Fitting an antibody to a charged helix-turn-helix surface

How does an antibody grip a surface crowded with both kinds of charge? Our target, a bacterial helix-turn-helix type 11 domain-containing protein, presents arginines and carboxylates side by side, with aromatic and aliphatic groups among them. Covering a charge strips away its water, so a binder must offer a partner in return.

The target sequence is: MLWEEEVARLRQGEYEQRVWQVFSILQRHRSGLREQEIAEMLGWHRRSVNNYLHELEDQNRAYREGWLWFAE

The starting antibody Fv is: VH: QITLKESGPTLVKPTQTLTLTCTFSGFSLSDRDVGFSWIRQPPGKALEWLALIWYNDSKANNPSLKSRLTVTKDTSKNQVVLTMTNMDPVDTATYYCARVDDYIGFDYWGQGTLVTVSS VL: DIQMTQSPSSLSTSVGDRVTITCRASQGNVDDVAWYQQKPGKAPKLLIYEFDILKSGVASRFSGSGSGTDFTFTISSLQPEDVATYFCQQVGHTTLTFGQGTKLEIK

Computed backbone of the complex, before any changes:
Amino acid sequence: MLWEEEVARLRQGEYEQRVWQVFSILQRHRSGLREQEIAEMLGWHRRSVNNYLHELEDQNRAYREGWLWFAE
Amino acid sequence: QITLKESGPTLVKPTQTLTLTCTFSGFSLSDRDVGFSWIRQPPGKALEWLALIWYNDSKANNPSLKSRLTVTKDTSKNQVVLTMTNMDPVDTATYYCARVDDYIGFDYWGQGTLVTVSS
Amino acid sequence: DIQMTQSPSSLSTSVGDRVTITCRASQGNVDDVAWYQQKPGKAPKLLIYEFDILKSGVASRFSGSGSGTDFTFTISSLQPEDVATYFCQQVGHTTLTFGQGTKLEIK
Repeated sequence: MLWEEEVARLRQGEYEQRVWQVFSILQRHRSGLREQEIAEMLGWHRRSVNNYLHELEDQNRAYREGWLWFAE
Repeated sequence: QITLKESGPTLVKPTQTLTLTCTFSGFSLSDRDVGFSWIRQPPGKALEWLALIWYNDSKANNPSLKSRLTVTKDTSKNQVVLTMTNMDPVDTATYYCARVDDYIGFDYWGQGTLVTVSS
Repeated sequence: DIQMTQSPSSLSTSVGDRVTITCRASQGNVDDVAWYQQKPGKAPKLLIYEFDILKSGVASRFSGSGSGTDFTFTISSLQPEDVATYFCQQVGHTTLTFGQGTKLEIK
């Protein structure tokens, strides 16, 4: 499934719920995770996970160091 | 067109500090998933990753060289700068800068510059 | 972090032959593997990323596969212009490691 198709299928409120799920995974993995690892764990397109990570970054709830993402 | 070009000294004496500049064009550092990396290759040997800097100044360094490396960028000049201290003859290599795309990897490379470290 | 062991270190074969090069990761479940081609005096060129995705503009005779710790790069029918050194590369958590390379020649 193309990532554009995945985004187009989201119901109201589902985007925010997905952002929360990414945050929750980061909180449980204090040593950090790569974007691809998060995508594999959740079964989502890597580009969608990237969007959720940058949303968290804009909210000051996640940050990147090297290749890894972390919860703030 | 996307280009990267390394510049700096081609001969350095042992113990001196090497400063290399990568000048890039044809893309913007405002893309959140783009960064730059420095990689070197001793003559006839394998590639060795040195350092990475992302668009937001987040960095990573090869841990065996971390104390010797500094990477900075100046987006107003389209430049990325590598500084490597305490050079030794074993550091003789071709030094490359490369664009890093988080999805694809090192998708564009400079031509490289040979740095020779000798007395 | 993860070490990448590449084999063979050199290979000599004929035009039209199938070429297989392998990389083995020291730790399991490494999916972020790339393959590069480097001709003498030139910078490396990315061919394959995420172990099996062919970069745009790269000839279809090149392919990648693998799972777990074992990754394979294949040239389905060797061409004269494919003489080069080939490198695998992986991304660990905090570092990036290249394989030692495979020198490919025509005989």

Every structure here, and every verdict on whether binding rises, falls or holds, is computed rather than measured. Numbering runs sequentially along each chain and follows no antibody convention. Each trial mutates the working design, meaning the best one so far.

Q: Would heavy-chain W54V with light-chain H93F likely compromise the antibody's hold on the target?

A: Yes, the hold is predicted to weaken. Heavy-chain Trp54, in CDR-H2, lies against target Arg64 and Trp67 and hydrogen-bonds to the target's Gly66 backbone. Light-chain His93, in CDR-L3, hydrogen-bonds to target Glu37 and touches Leu68. Neither new side chain can make such bonds, but the variant has no reliable pose, and we cannot divide the blame.

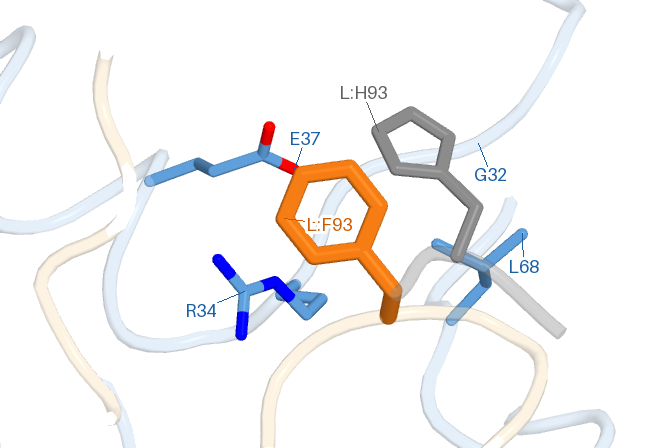
Light-chain H93F is laid onto the earlier pose near target Glu37 and Leu68, with the old side chain gray, the new one orange and the target's residues blue. Here and below, any dashes link polar atoms that lie close in one sampled model; the text goes by what most predictions agree on, which may be fewer bonds.

Q: In brief, what is the expected effect of heavy-chain S58R?

A: It is expected to diminish binding. Heavy-chain Ser58, in CDR-H2, hydrogen-bonds to the backbone of target Arg64. A long arginine may be unable to reproduce that short link, though its placement is uncertain.

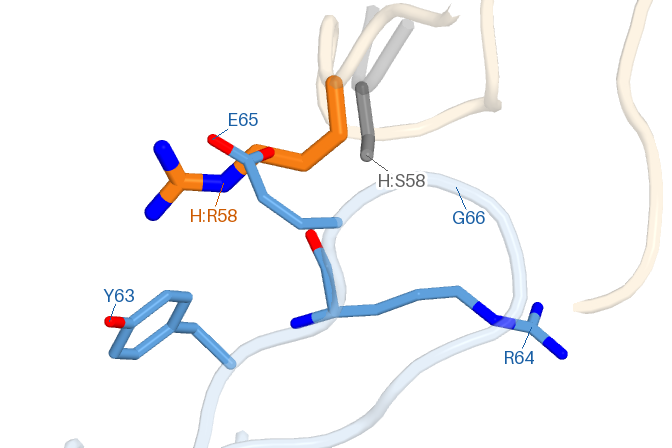
Heavy-chain S58R is shown with target Tyr63, Arg64, Glu65 and Gly66.

Q: How would you characterise the effect of light-chain D32N?

A: Unfavourable: predicted binding suffers. This CDR-L1 aspartate forms a salt bridge with target Arg34. Asparagine keeps the size and removes the charge, so the charge probably matters, although the new contacts are unresolved.

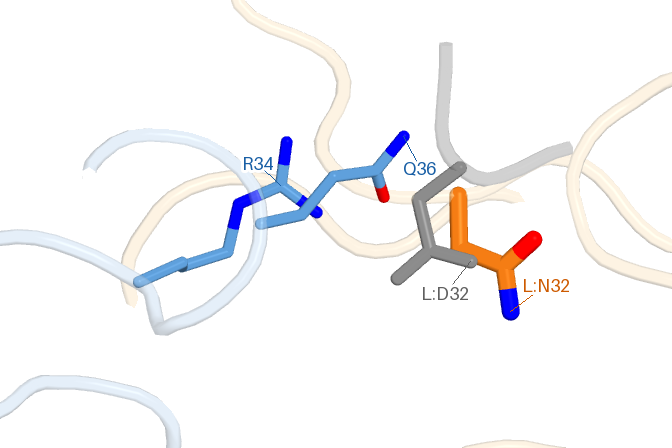
Light-chain D32N is laid onto the earlier pose beside target Arg34 and Gln36.

Q: A quick check on heavy-chain R32L with heavy-chain W54Q: gain, loss or wash?

A: A predicted loss. Heavy-chain Arg32, in CDR-H1, pairs with target Glu57 and Asp58, and both touches and hydrogen-bonds to target His54. Leucine lacks its charge, while glutamine lacks the broad ring of heavy-chain Trp54. With no dependable structure, either or both could be responsible.

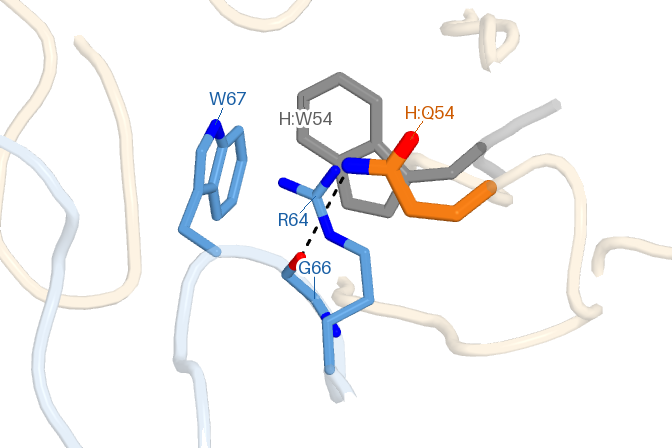
Heavy-chain W54Q is shown with target Arg64, Gly66 and Trp67.

Q: Is a variant with heavy-chain Y55R and N56V likely to gain or lose affinity?

A: Likely neither; predicted affinity holds. Both original CDR-H2 residues hydrogen-bond to target Glu57. Arginine might make up for what valine gives away, but the model cannot place them well enough to say. The starting antibody remains the working design.

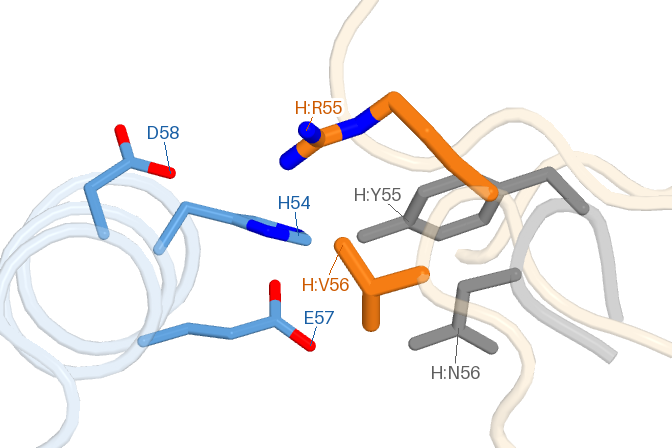
Heavy-chain Y55R and N56V are shown with target His54, Glu57 and Asp58.

Q: Is the light-chain H93I variant a stronger or weaker binder than the working design?

A: Weaker, by prediction. Isoleucine could in principle rest against target Leu68, but it cannot replace histidine's hydrogen bond to target Glu37. Where it actually settles is unclear.

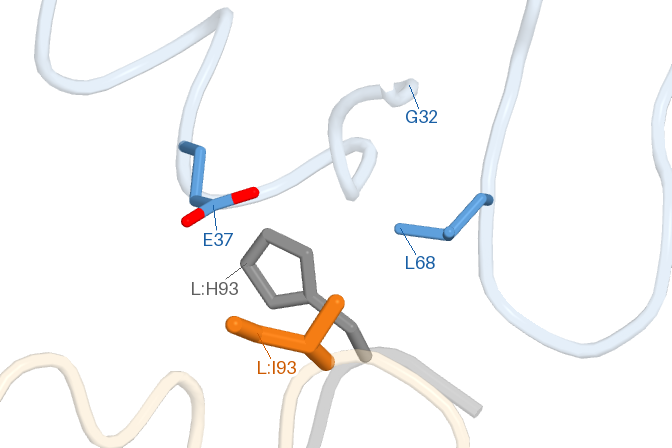
Light-chain H93I is laid onto the earlier pose near target Gly32, Glu37 and Leu68.

Q: Would heavy-chain Y55S likely compromise the hold on the target?

A: Unlikely; the hold is predicted to tighten greatly. Tyrosine's hydrogen bond to target Glu57 disappears, and serine makes no lasting contact of its own. However, heavy-chain Arg32 gains a backbone hydrogen bond with target Arg64, and heavy-chain Asp33 now presses against target His54. Removing the bulky ring may let CDR-H1 seat more closely. Y55S joins the working design.

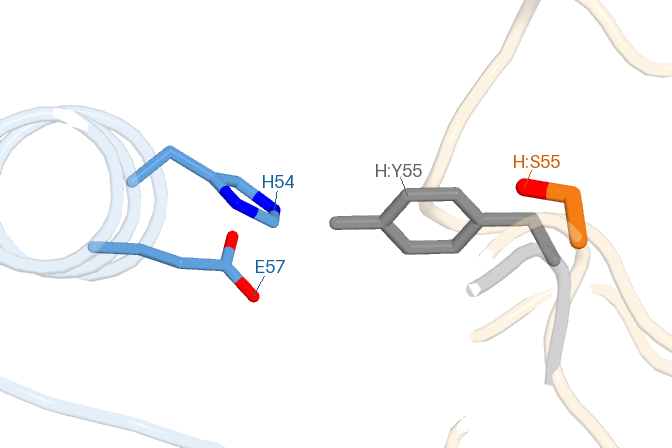
Heavy-chain Y55S is shown with target His54 and Glu57.

Q: What effect should we expect from light-chain H93Q?

A: Binding is expected to diminish sharply. In the updated working design, the histidine's only steady contact is with target Leu68. Glutamine yields no trustworthy pose, but the outcome suggests that polarity alone cannot stand in for the ring.

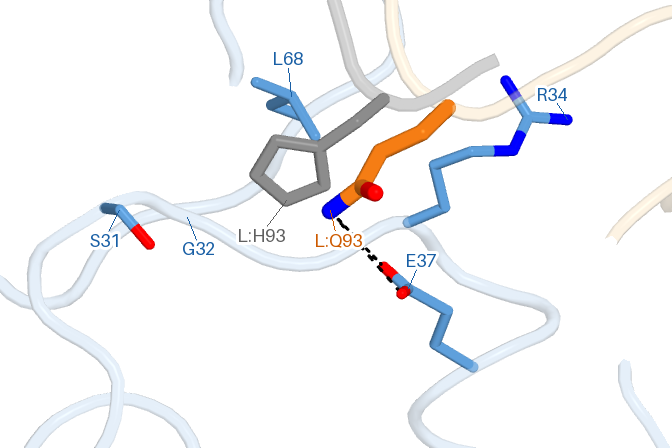
Light-chain H93Q is shown with target Arg34, Glu37 and Leu68.

Q: How would you characterise heavy-chain S58R now that Y55S is in place?

A: Strongly unfavourable: modelled binding suffers badly. The mutation again removes the hydroxyl that bonds to the backbone of target Arg64, and no replacement contact can be established.

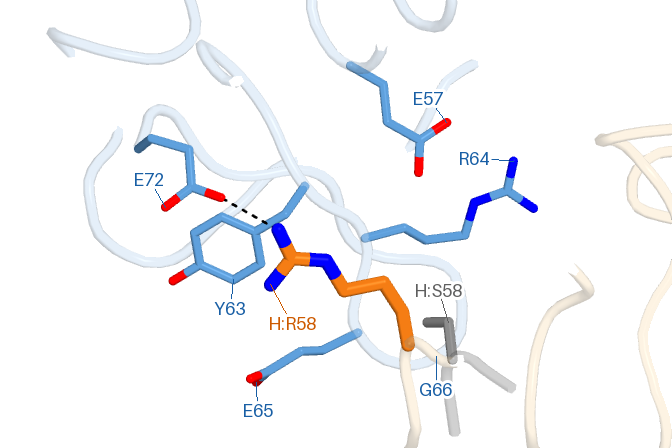
Heavy-chain S58R is shown with target Glu57, Tyr63, Arg64 and Glu72.

Q: Heavy-chain W54I with heavy-chain S55Y: gain, loss or wash?

A: A large predicted loss. Isoleucine still touches target Arg64 but gives up tryptophan's contacts with target Trp67 and Gly66. The restored tyrosine lies against target His54 and Glu57 and bonds to the latter. New polar links form elsewhere, yet the CDR-H1 contacts gained with Y55S vanish, as does the bond from heavy-chain Asp33 to target Asn50. That fits the idea that tyrosine obstructs seating, though both mutations may contribute.

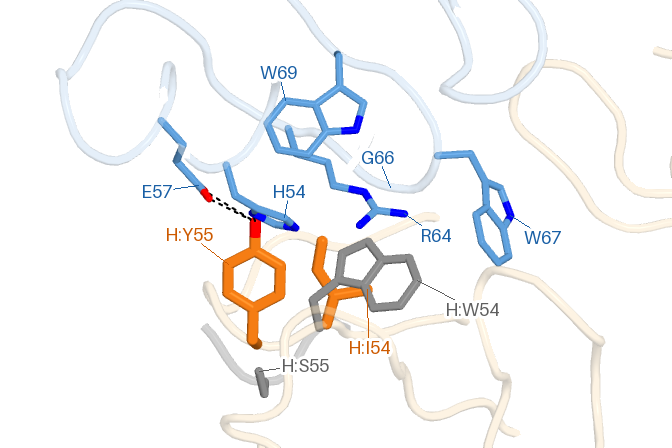
Heavy-chain W54I and S55Y are shown with target His54, Glu57, Arg64 and Trp67.

Q: Is heavy-chain L52W likely to gain or lose affinity?

A: It is predicted to lose a great deal. This CDR-H2 leucine fits against target Gly66 and Trp67. Tryptophan is plausibly too large for the space, although no firm structure confirms a clash.

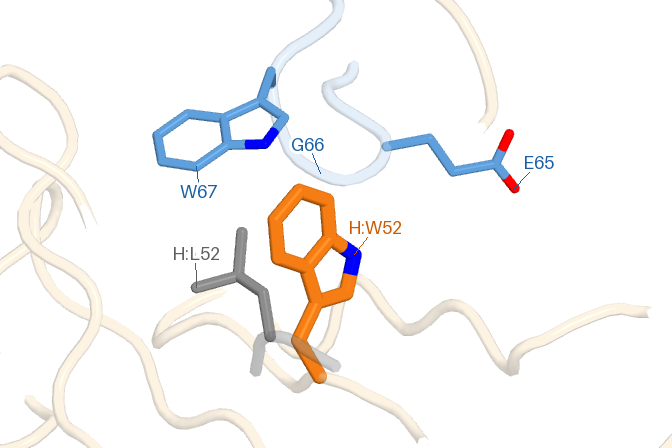
Heavy-chain L52W is shown with target Glu65, Gly66 and Trp67.

Q: Does heavy-chain D33Q make a stronger or weaker binder than the working design?

A: A much weaker one, as computed. This CDR-H1 aspartate hydrogen-bonds to target Asn50 and His54 and forms a salt bridge with target Arg64. Glutamine, longer and neutral, probably disrupts that network, but its own position is undetermined.

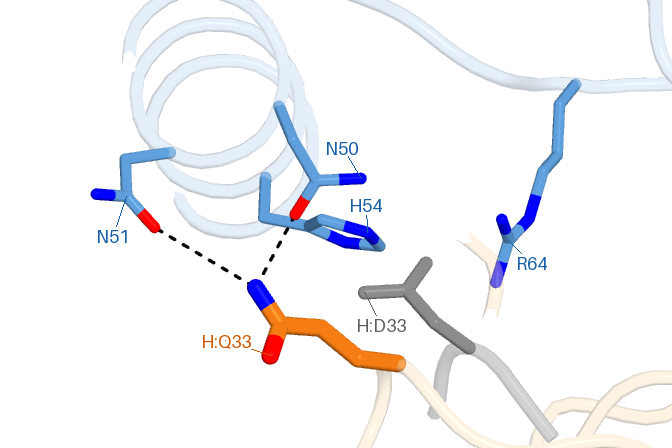
Heavy-chain D33Q is shown with target Asn50, His54 and Arg64.

Q: Would light-chain D31R likely compromise the antibody's hold?

A: Yes, the predicted hold loosens. This CDR-L1 aspartate sits near the like charge of target Glu40. Arginine instead pairs with target Glu37, bonds to the target's Gly32 backbone and touches target Arg34 and Leu68, while heavy-chain Asp33 loses its packing against target His54. On balance these contacts look attractive, so they do not explain the result.

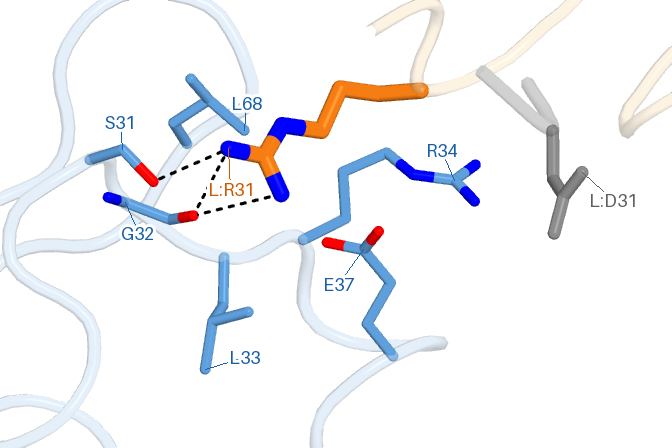
Light-chain D31R is shown near target Gly32, Arg34, Glu37 and Leu68, with the old binder laid onto the new pose.

Q: A short answer, please: what do you expect from heavy-chain S58R with light-chain L96I?

A: Binding is expected to fall steeply. Light-chain Leu96, in CDR-L3, rests on target Trp67, and isoleucine branches differently. The variant cannot be placed with confidence, and S58R alone already brings a large predicted loss, so we learn little about L96I.

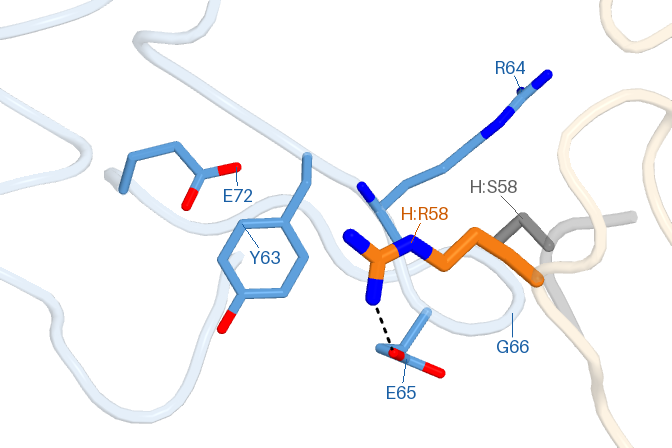
Heavy-chain S58R is shown with target Tyr63, Arg64, Glu65 and Glu72.

Q: How would you characterise light-chain H93K with light-chain L96I?

A: Strongly unfavourable for predicted binding. Lysine keeps histidine's contact with target Leu68 and adds a salt bridge to target Glu37 and a bond to the Gly32 backbone. Isoleucine still meets target Trp67. Meanwhile, target Arg34 switches its salt bridge from light-chain Asp32 to light-chain Asp31, and heavy-chain Leu52 leaves target Gly66. This rearrangement may cost more than the new contacts repay, but neither mutation can be singled out.

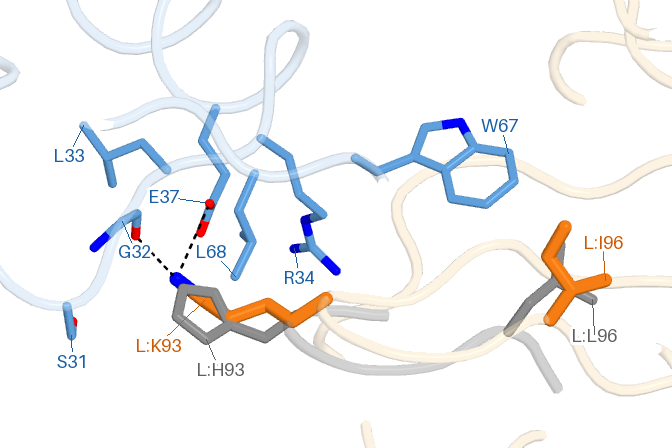
Light-chain H93K and L96I are shown with target Arg34, Glu37, Trp67 and Leu68.

Q: Heavy-chain S58R with heavy-chain Y103F: gain, loss or wash?

A: A large predicted gain, and both mutations join the working design. Arginine trades serine's bond to the target Arg64 backbone for contact with target Tyr63. In CDR-H3, phenylalanine keeps tyrosine's packing against target Arg46, Arg47 and Asn50 but drops its hydrogen bond to Asn50. Since S58R alone fares badly on the same background, Y103F makes the difference, though it is untested without the arginine. Perhaps burying the hydroxyl costs more than its bond returns; the contacts do not settle this.

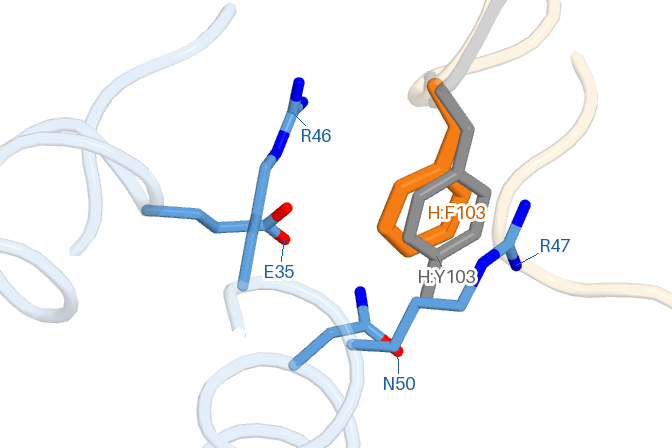
Heavy-chain Y103F is shown with target Glu35, Arg46, Arg47 and Asn50.

The best design overall carries heavy-chain Y55S, S58R and Y103F. It is predicted to bind far better than the start, with moderate confidence in its modelled interface.

Its sequence is: VH: QITLKESGPTLVKPTQTLTLTCTFSGFSLSDRDVGFSWIRQPPGKALEWLALIWSNDRKANNPSLKSRLTVTKDTSKNQVVLTMTNMDPVDTATYYCARVDDFIGFDYWGQGTLVTVSS VL: DIQMTQSPSSLSTSVGDRVTITCRASQGNVDDVAWYQQKPGKAPKLLIYEFDILKSGVASRFSGSGSGTDFTFTISSLQPEDVATYFCQQVGHTTLTFGQGTKLEIK

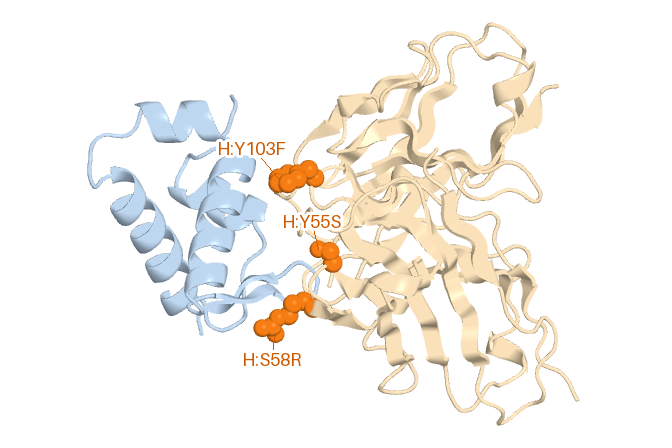
The final complex shows the target in pale blue and the binder in pale orange, with side chains that differ from the start as orange spheres.

So what does this target want? The predictions favour a nonpolar cradle for target Trp67, including heavy-chain Leu52 and Trp54 and light-chain Val91 and Leu96. They also favour matched charges: heavy-chain Arg32 for target Glu57 and Asp58, heavy-chain Asp33 for target Arg64, and light-chain Asp32 for target Arg34. Heavy-chain Asp102 and light-chain Glu50 pair with target Arg46 in the model, though no trial tests them.

The predictions further favour a small residue at heavy-chain position 55, phenylalanine at heavy-chain 103 alongside arginine at 58, and histidine at light-chain 93. They discourage that arginine without the phenylalanine, extra bulk at heavy-chain 52, and neutralising the paired aspartates tested. Shrinking heavy-chain Trp54 also looks risky, although it is only tried with other mutations. On this surface, an added salt bridge can accompany weaker predicted binding, while both improvements give up a hydrogen bond.